# Designing a minibinder for a phasin family protein

Our target is a phasin family protein from Paracoccaceae.

Target sequence: MSSDSTHPDLIAESARSSDRIIDRLSAQQQETLDRMDIAGQALLDGLTVGQREIADFVAERIRRDIETQKALMACRTLDDLRGLQADFMRNAFDQYFSEMARLLDIGRDVLARSAKPPVP

Starting minibinder: MEEEEDDFDTKDRKIFLEEFRTLLKEEQALAKALAKFKKKSGSSSDAFIILLARFIAIPEKMAKIMKKIK

The two are predicted to dock like this:
Amino acid sequence: MSSDSTHPDLIAESARSSDRIIDRLSAQQQETLDRMDIAGQALLDGLTVGQREIADFVAERIRRDIETQKALMACRTLDDLRGLQADFMRNAFDQYFSEMARLLDIGRDVLARSAKPPVP
Amino acid sequence: MEEEEDDFDTKDRKIFLEEFRTLLKEEQALAKALAKFKKKSGSSSDAFIILLARFIAIPEKMAKIMKKIK
């Protein structure tokens, strides 16, 4: 405490530290852009797998909605209709959540592959 | 005791069957359009996303029709 450092020395050292930080941030920014390009490639792979998942989802929805149409044509009582309504809502809800879960899994797999270790 | 032929109105049944059929036809048309994007190599387009959003909305409309019945 007894020795006084002048403010100019402290300011000059702070300015040099700021320059080094800015240089590091600029290098990290370039690294981030390179990683975004790798993530973009992995995302394209995920979209390819997700397109097949979406096609399967679309086909299954149509199949079940055709089954629901047939069941509606056979309904004669209010109880029949209530049961069909509950089954339809449950089925659609389950499929919607399952599809969202599958697409999230695909996105996580794509991200995991973008972090693969280097080849031996 | 069995004077009434149906437990729910025949007019209501006919109307909601027709609405459901219309939605099913739209759903099938959207599915056909979505399948055509599968042929192209490359990323999805705005048209694919719009068509998919319309397809996903069909079950909500179907559920709404079924809720109209008391």

Structures and outcomes here are computed rather than measured, with each effect coming from a comparison of predicted interfaces.

## 1. P59E

We begin in the binder's second helix, where P59 only grazes target R61, F88 and A92, and we mutate it to glutamate. The variant gives a gain in predicted affinity and becomes the working design, our basis for comparison.

E59 forms a salt bridge with target R61, hydrogen-bonds to target Y96 and packs against both, though it also lies near the like charge of target D65. The new polar contacts plausibly explain the gain. Removing proline from a helix may help too, and several contacts rearrange elsewhere.

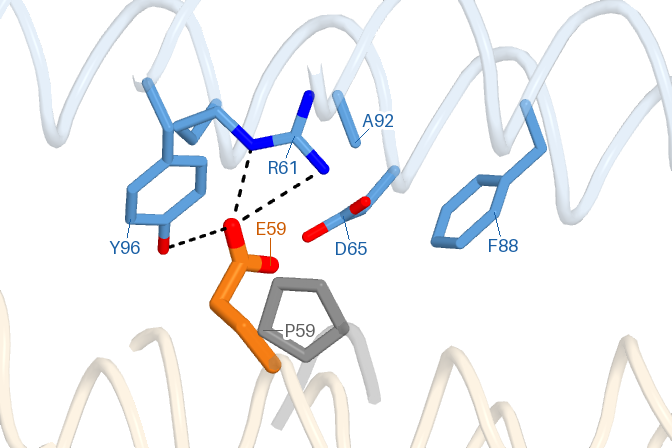
P59E, with the old side chain in gray, the new one in orange, and target R61, D65, F88, A92 and Y96 in blue. Only one of the repeated predictions is pictured each time, with dashes for its possible hydrogen bonds; only those that persist from model to model count as bonds in the text.

## 2. E59S

Now take that glutamate, with its links to target R61 and Y96, and make it serine. Compared with the working design, E59S produces much looser predicted binding.

The variant has no reliable pose, so we cannot read its contacts. Serine is short and uncharged, and presumably cannot replace those links. We keep E59.

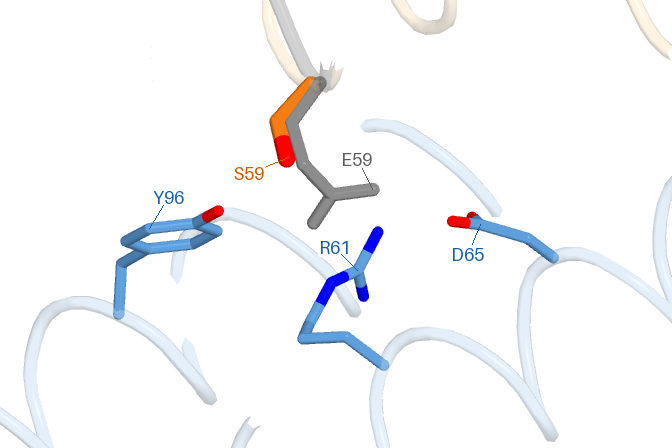
E59S laid onto the earlier pose, beside target R61, D65 and Y96.

## 3. E59M

Methionine offers the same site, next to target R61 and Y96, a side chain about as long as glutamate but nonpolar. We check E59M in silico, and it looks like a major downgrade.

Again the binder cannot be placed with confidence. Length alone seems insufficient, which suggests that the carboxylate matters. It cannot be the whole story, since the original proline allowed a pose without one.

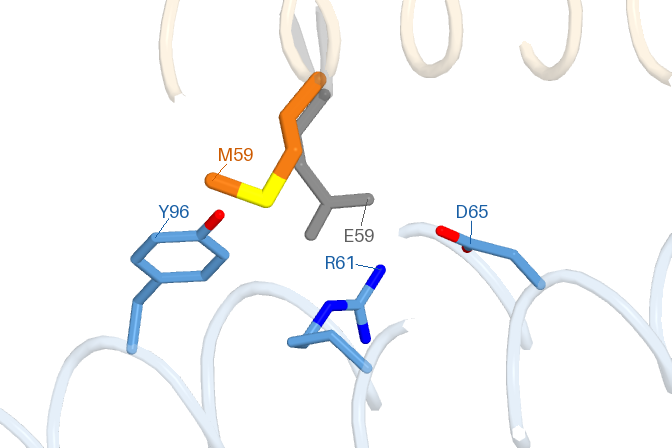
E59M laid onto the earlier pose, near target R61, D65 and Y96.

## 4. D7S

Let's move to the binder's N-terminal loop, where D7 brushes target L78. As for the mutation D7S, it is predicted to bind about as well as the working design.

S7 makes no lasting contact, while binder F8 picks up target C75. The aspartate probably contributes little, and we leave it as it is.

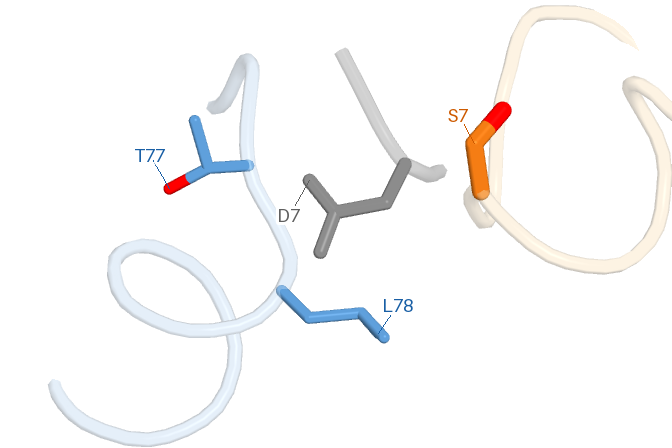
D7S with target T77 and L78.

## 5. E5Y, L24K, L52N and E59D

These binder mutations come together. E5, in the loop, grazes target R76 and T77. L24, in the first helix, packs against target D65 and I66. In the second helix, L52 rests on target I54, and E59 engages target R61 and Y96. The variant shows a large loss in predicted affinity.

No dependable pose emerges. Replacing leucines with polar residues while shortening the acid could disturb several patches at once, but we cannot single out any mutation. None is carried forward.

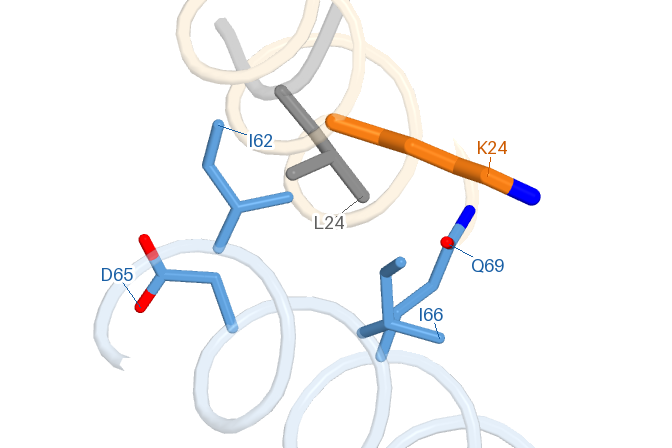
L24K from this variant, laid onto the earlier pose near target I62, D65, I66 and Q69.

## 6. A63Q

Binder A63, in the second helix, lies against target M89, and we lengthen it to glutamine. Set beside the working design, A63Q produces roughly equivalent predicted binding.

Q63 keeps M89 and also reaches target F88. There appears to be room here, but a polar amide may gain little against these hydrophobic side chains. Alanine stays.

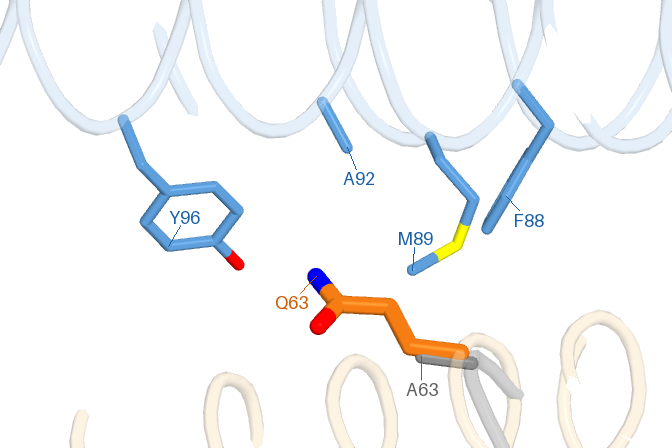
A63Q with target F88, M89, A92 and Y96.

## 7. Q28Y

Back in the binder's first helix, Q28 packs against target I62. We try tyrosine in silico, and it looks like a severe downgrade.

The pose shifts, and Y28 finds no steady partner. Binder F8, L17 and F20 lose their respective contacts with target L81, M73 and D65. The ring may be too bulky for the original arrangement, so that a local change unsettles distant contacts. We retain Q28.

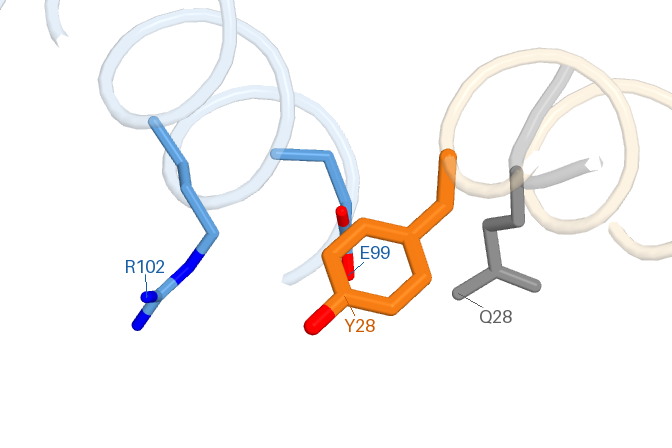
Q28Y, with the old binder laid onto the new pose and target E99 and R102 drawn.

## 8. L24E

Here we mutate binder L24 alone, replacing its packing against target D65 and I66 with a glutamate side chain. L24E is predicted to bind the target far more loosely.

We get no trustworthy pose. A likely reason is that the new acid would sit near target D65, adding repulsion while giving up a hydrophobic contact with I66. Leucine remains.

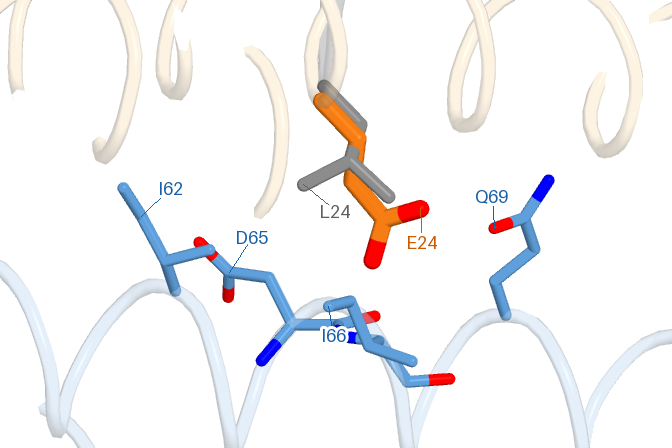
L24E laid onto the earlier pose, beside target I62, D65, I66 and Q69.

## 9. D6T

Binder D6, another loop residue, makes only glancing contact with target R76. The variant D6T comes out about level in predicted affinity.

T6 has no consistent contact with the target. You might expect an acid near an arginine to matter, but this pairing seems too loose to be missed. The working design is unchanged.

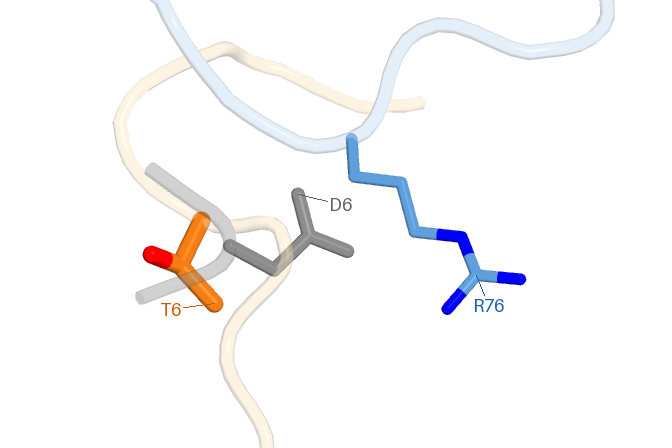
D6T with target R76.

## 10. E27S, L30S, L34V and K70A

In the binder's first helix, E27 packs against target I62 close to the like-charged target D65, L30 has no regular partner, and L34 grazes target V58. At the binder's C-terminus, K70 makes a backbone hydrogen bond with target R82. Together, E27S, L30S, L34V and K70A produce tighter predicted binding, and this variant becomes the working design.

The new side chains touch little. S27 brushes target I62, S30 stays clear, V34 skims target A55 and V58, and A70 skims target R82 and Q85. Some packing is lost elsewhere, including that of binder I56 and E59 against target Y96, although the E59 hydrogen bond survives. Relief of repulsion at D65 is an attractive explanation, but the credit belongs to the group.

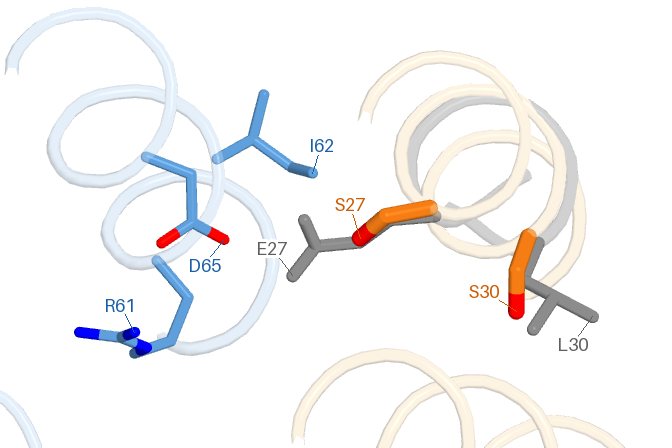
E27S and L30S with target R61, I62 and D65.

## 11. E59L

Binder E59 still pairs with target R61 and hydrogen-bonds to target Y96. We check leucine here in silico, and it looks like a big step down.

The variant has no convincing pose. Leucine suits a helix but can make neither polar contact, so a favorable helix residue is apparently not enough. We keep glutamate.

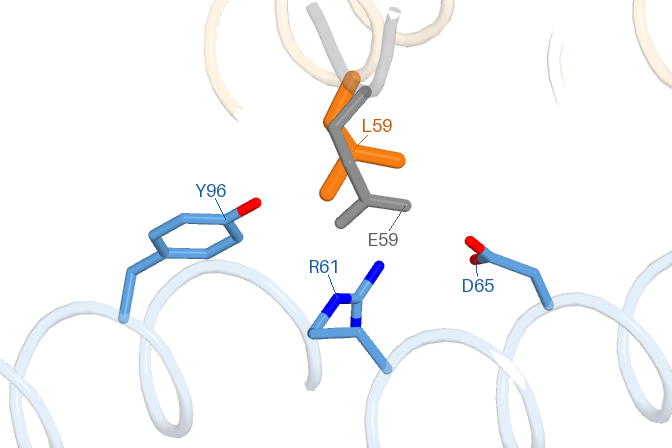
E59L laid onto the earlier pose, near target R61, D65 and Y96.

## 12. A70Q

The binder's terminal A70 sits lightly against target R82 and Q85. With A70Q, the binder is expected to hold the target much as the working design does.

Q70 brushes the same residues. A chain end is often mobile, which may be why the longer side chain gains nothing. We stay with alanine.

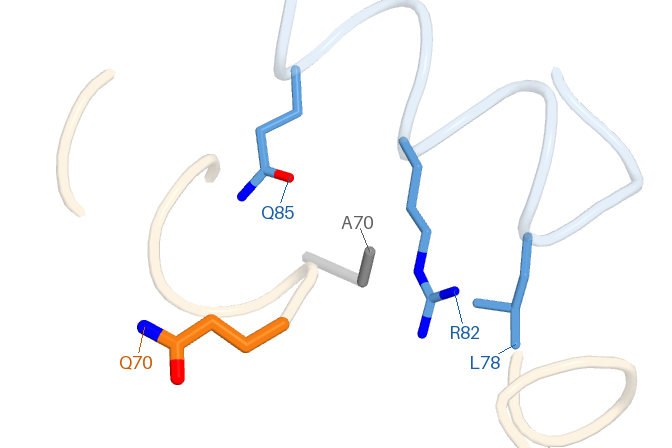
A70Q with target L78, R82 and Q85.

## 13. F48M

In the binder's second helix, F48 packs against target Q51 and I54. The variant F48M gives near parity in predicted affinity.

M48 keeps both contacts. This patch seems to accept a sizable nonpolar side chain whether or not it has a ring. F48 stays in the working design.

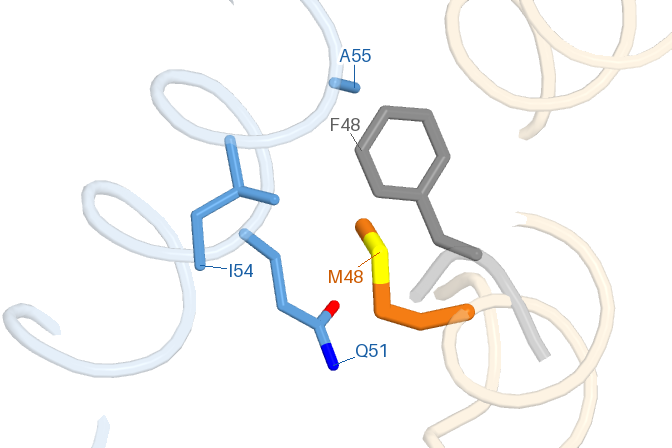
F48M, with the old binder laid onto the new pose beside target Q51, I54 and A55.

## 14. A31W

Binder A31, in the first helix, just reaches target I62, and we replace it with tryptophan. Compared with the working design, A31W produces far looser predicted binding.

The binder no longer settles into a credible pose. Crowding is the likely cause: a light contact from alanine need not mean there is space for an indole ring. We keep A31.

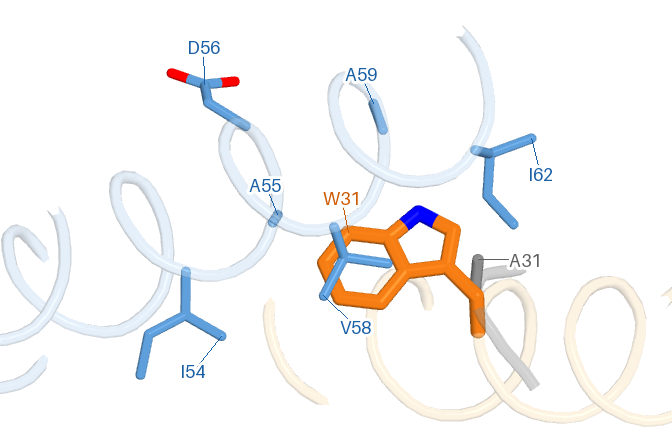
A31W laid onto the earlier pose, among target I54, A55, D56, V58, A59 and I62.

## 15. F20L

Earlier in that helix, binder F20 now packs against target L72. We check F20L in silico, and it looks like an upgrade, so it becomes the working design.

L20 packs against target Q69, L72 and M73, and binder L24 gains M73 as well. The smaller, branched side chain probably lets the helix settle more snugly onto this largely hydrophobic patch.

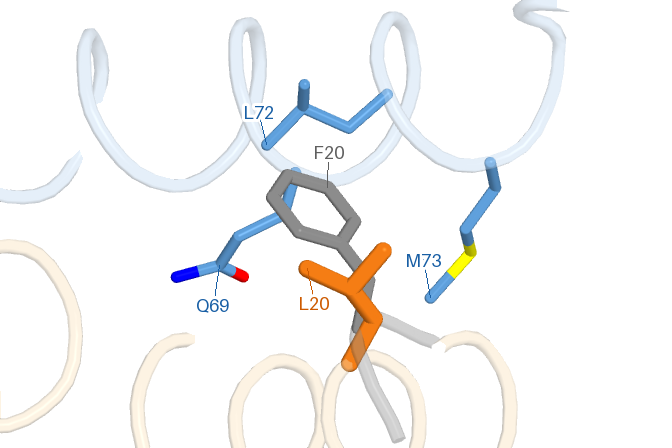
F20L, with the old binder laid onto the new pose beside target Q69, L72 and M73.

## 16. E59D

Now we shorten binder E59, the partner of target R61 and Y96, by one methylene while keeping its charge. E59D is predicted to bind the target more loosely.

D59 retains the salt bridge and the hydrogen bond, and is still near target D65. Elsewhere, binder Q28 gains target I66, and binder R13 moves away from the like charge of target R76. These contacts do not explain the loss. Shorter reach or aspartate's weaker preference for helices might. E59 stays.

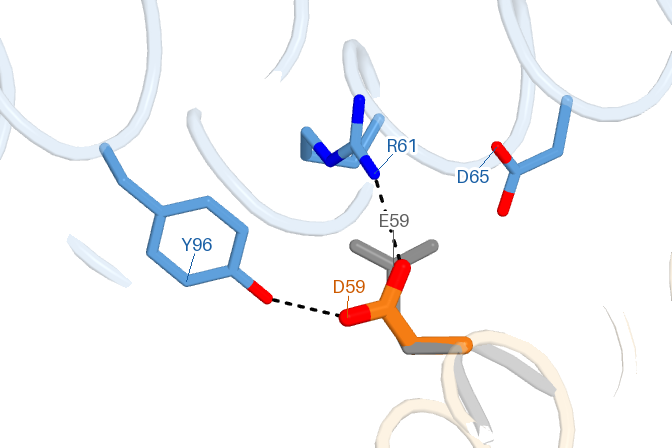
E59D with target R61, D65 and Y96.

## 17. L24K

In the current pose, binder L24 packs against target I66, K70 and M73, and we now try lysine on its own. The variant L24K leaves predicted affinity about even.

K24 keeps target K70 and M73 but loses I66, while binder F16 gains target L81. Lysine's long aliphatic stem may stand in for leucine. Both the earlier L24E and the group containing L24K were tested when this position faced target D65, so they are not direct comparisons. We keep leucine.

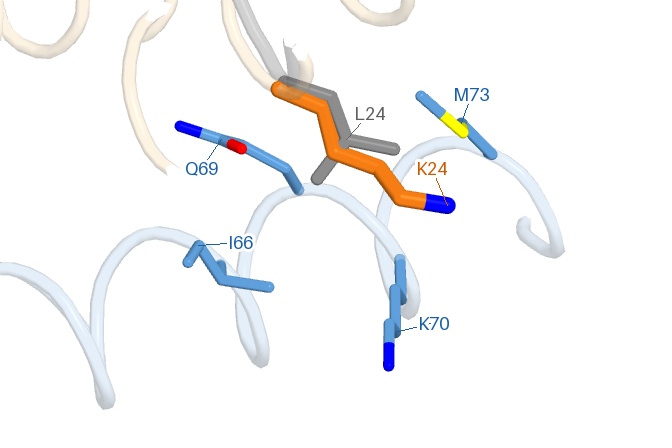
L24K with target I66, Q69, K70 and M73.

## 18. I58L

Binder I58, in the second helix, lightly contacts target D65. Compared with the working design, I58L produces essentially equivalent predicted binding.

L58 packs against target I62 instead. The change in branching seems to redirect a minor contact without improving the fit overall, and we retain isoleucine.

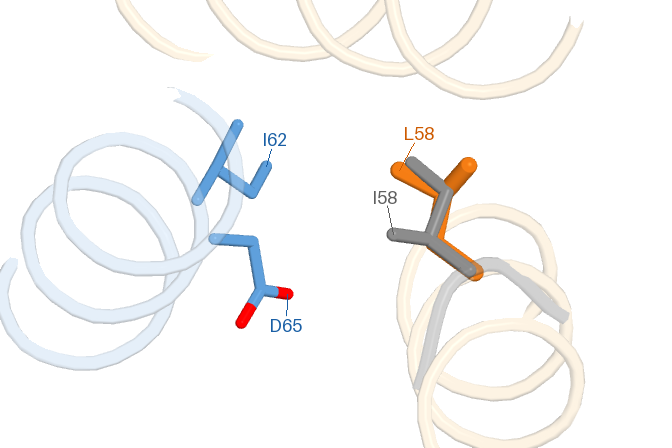
I58L with target I62 and D65.

## What this target wants from a binder

The best design is the one from variant 15. It carries F20L, E27S, L30S, L34V, P59E and K70A, has a confidently modelled interface, and is predicted to bind far better than the start.

Final sequence: MEEEEDDFDTKDRKIFLEELRTLLKESQASAKAVAKFKKKSGSSSDAFIILLARFIAIEEKMAKIMKKIA

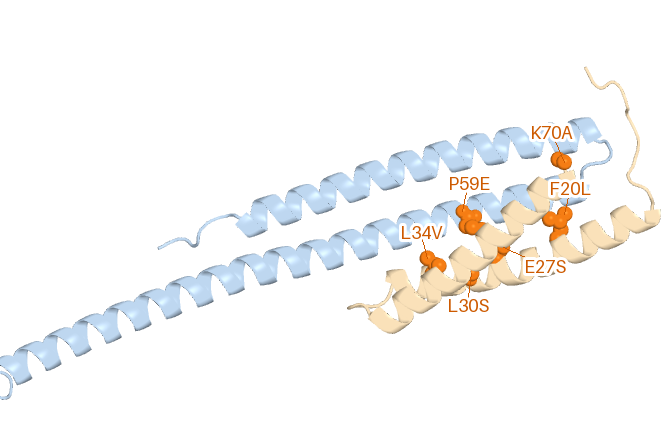
The final complex, with the target in pale blue, the binder in pale orange and the side chains that differ from the start as orange spheres.

The predictions favor glutamate at binder position 59, where it pairs with target R61 and hydrogen-bonds to target Y96. Aspartate does less well, and serine, methionine and leucine do far worse.

Around that anchor, they favor largely hydrophobic packing along the target's helices. Binder L17, L20 and L24 gather at target M73, with leucine preferred to phenylalanine at 20 and lysine tolerated at 24 in the final pose. Binder F48 covers target Q51 and I54, and methionine serves about equally. Binder F55 lies against target F57, V58, R61 and I62, while binder M62, M66 and I69 extend the interface toward target L81, Q85 and F88, though these binder positions were never varied.

Polar contacts complete the model. Binder R13 hydrogen-bonds to the backbone of target M73, binder S27 and S43 hydrogen-bond to target Q69 and Q51 respectively, and binder K38 pairs with target D56. The mutations tried at binder positions 6, 7, 58 and 63, like A70Q, make little predicted difference.

Finally, the predictions favor avoiding large aromatics at binder positions 28 and 31, near target I62. They also argue against an acid at 24, at least when it faces target D65, and possibly at 27, though that acid was only removed as part of a group.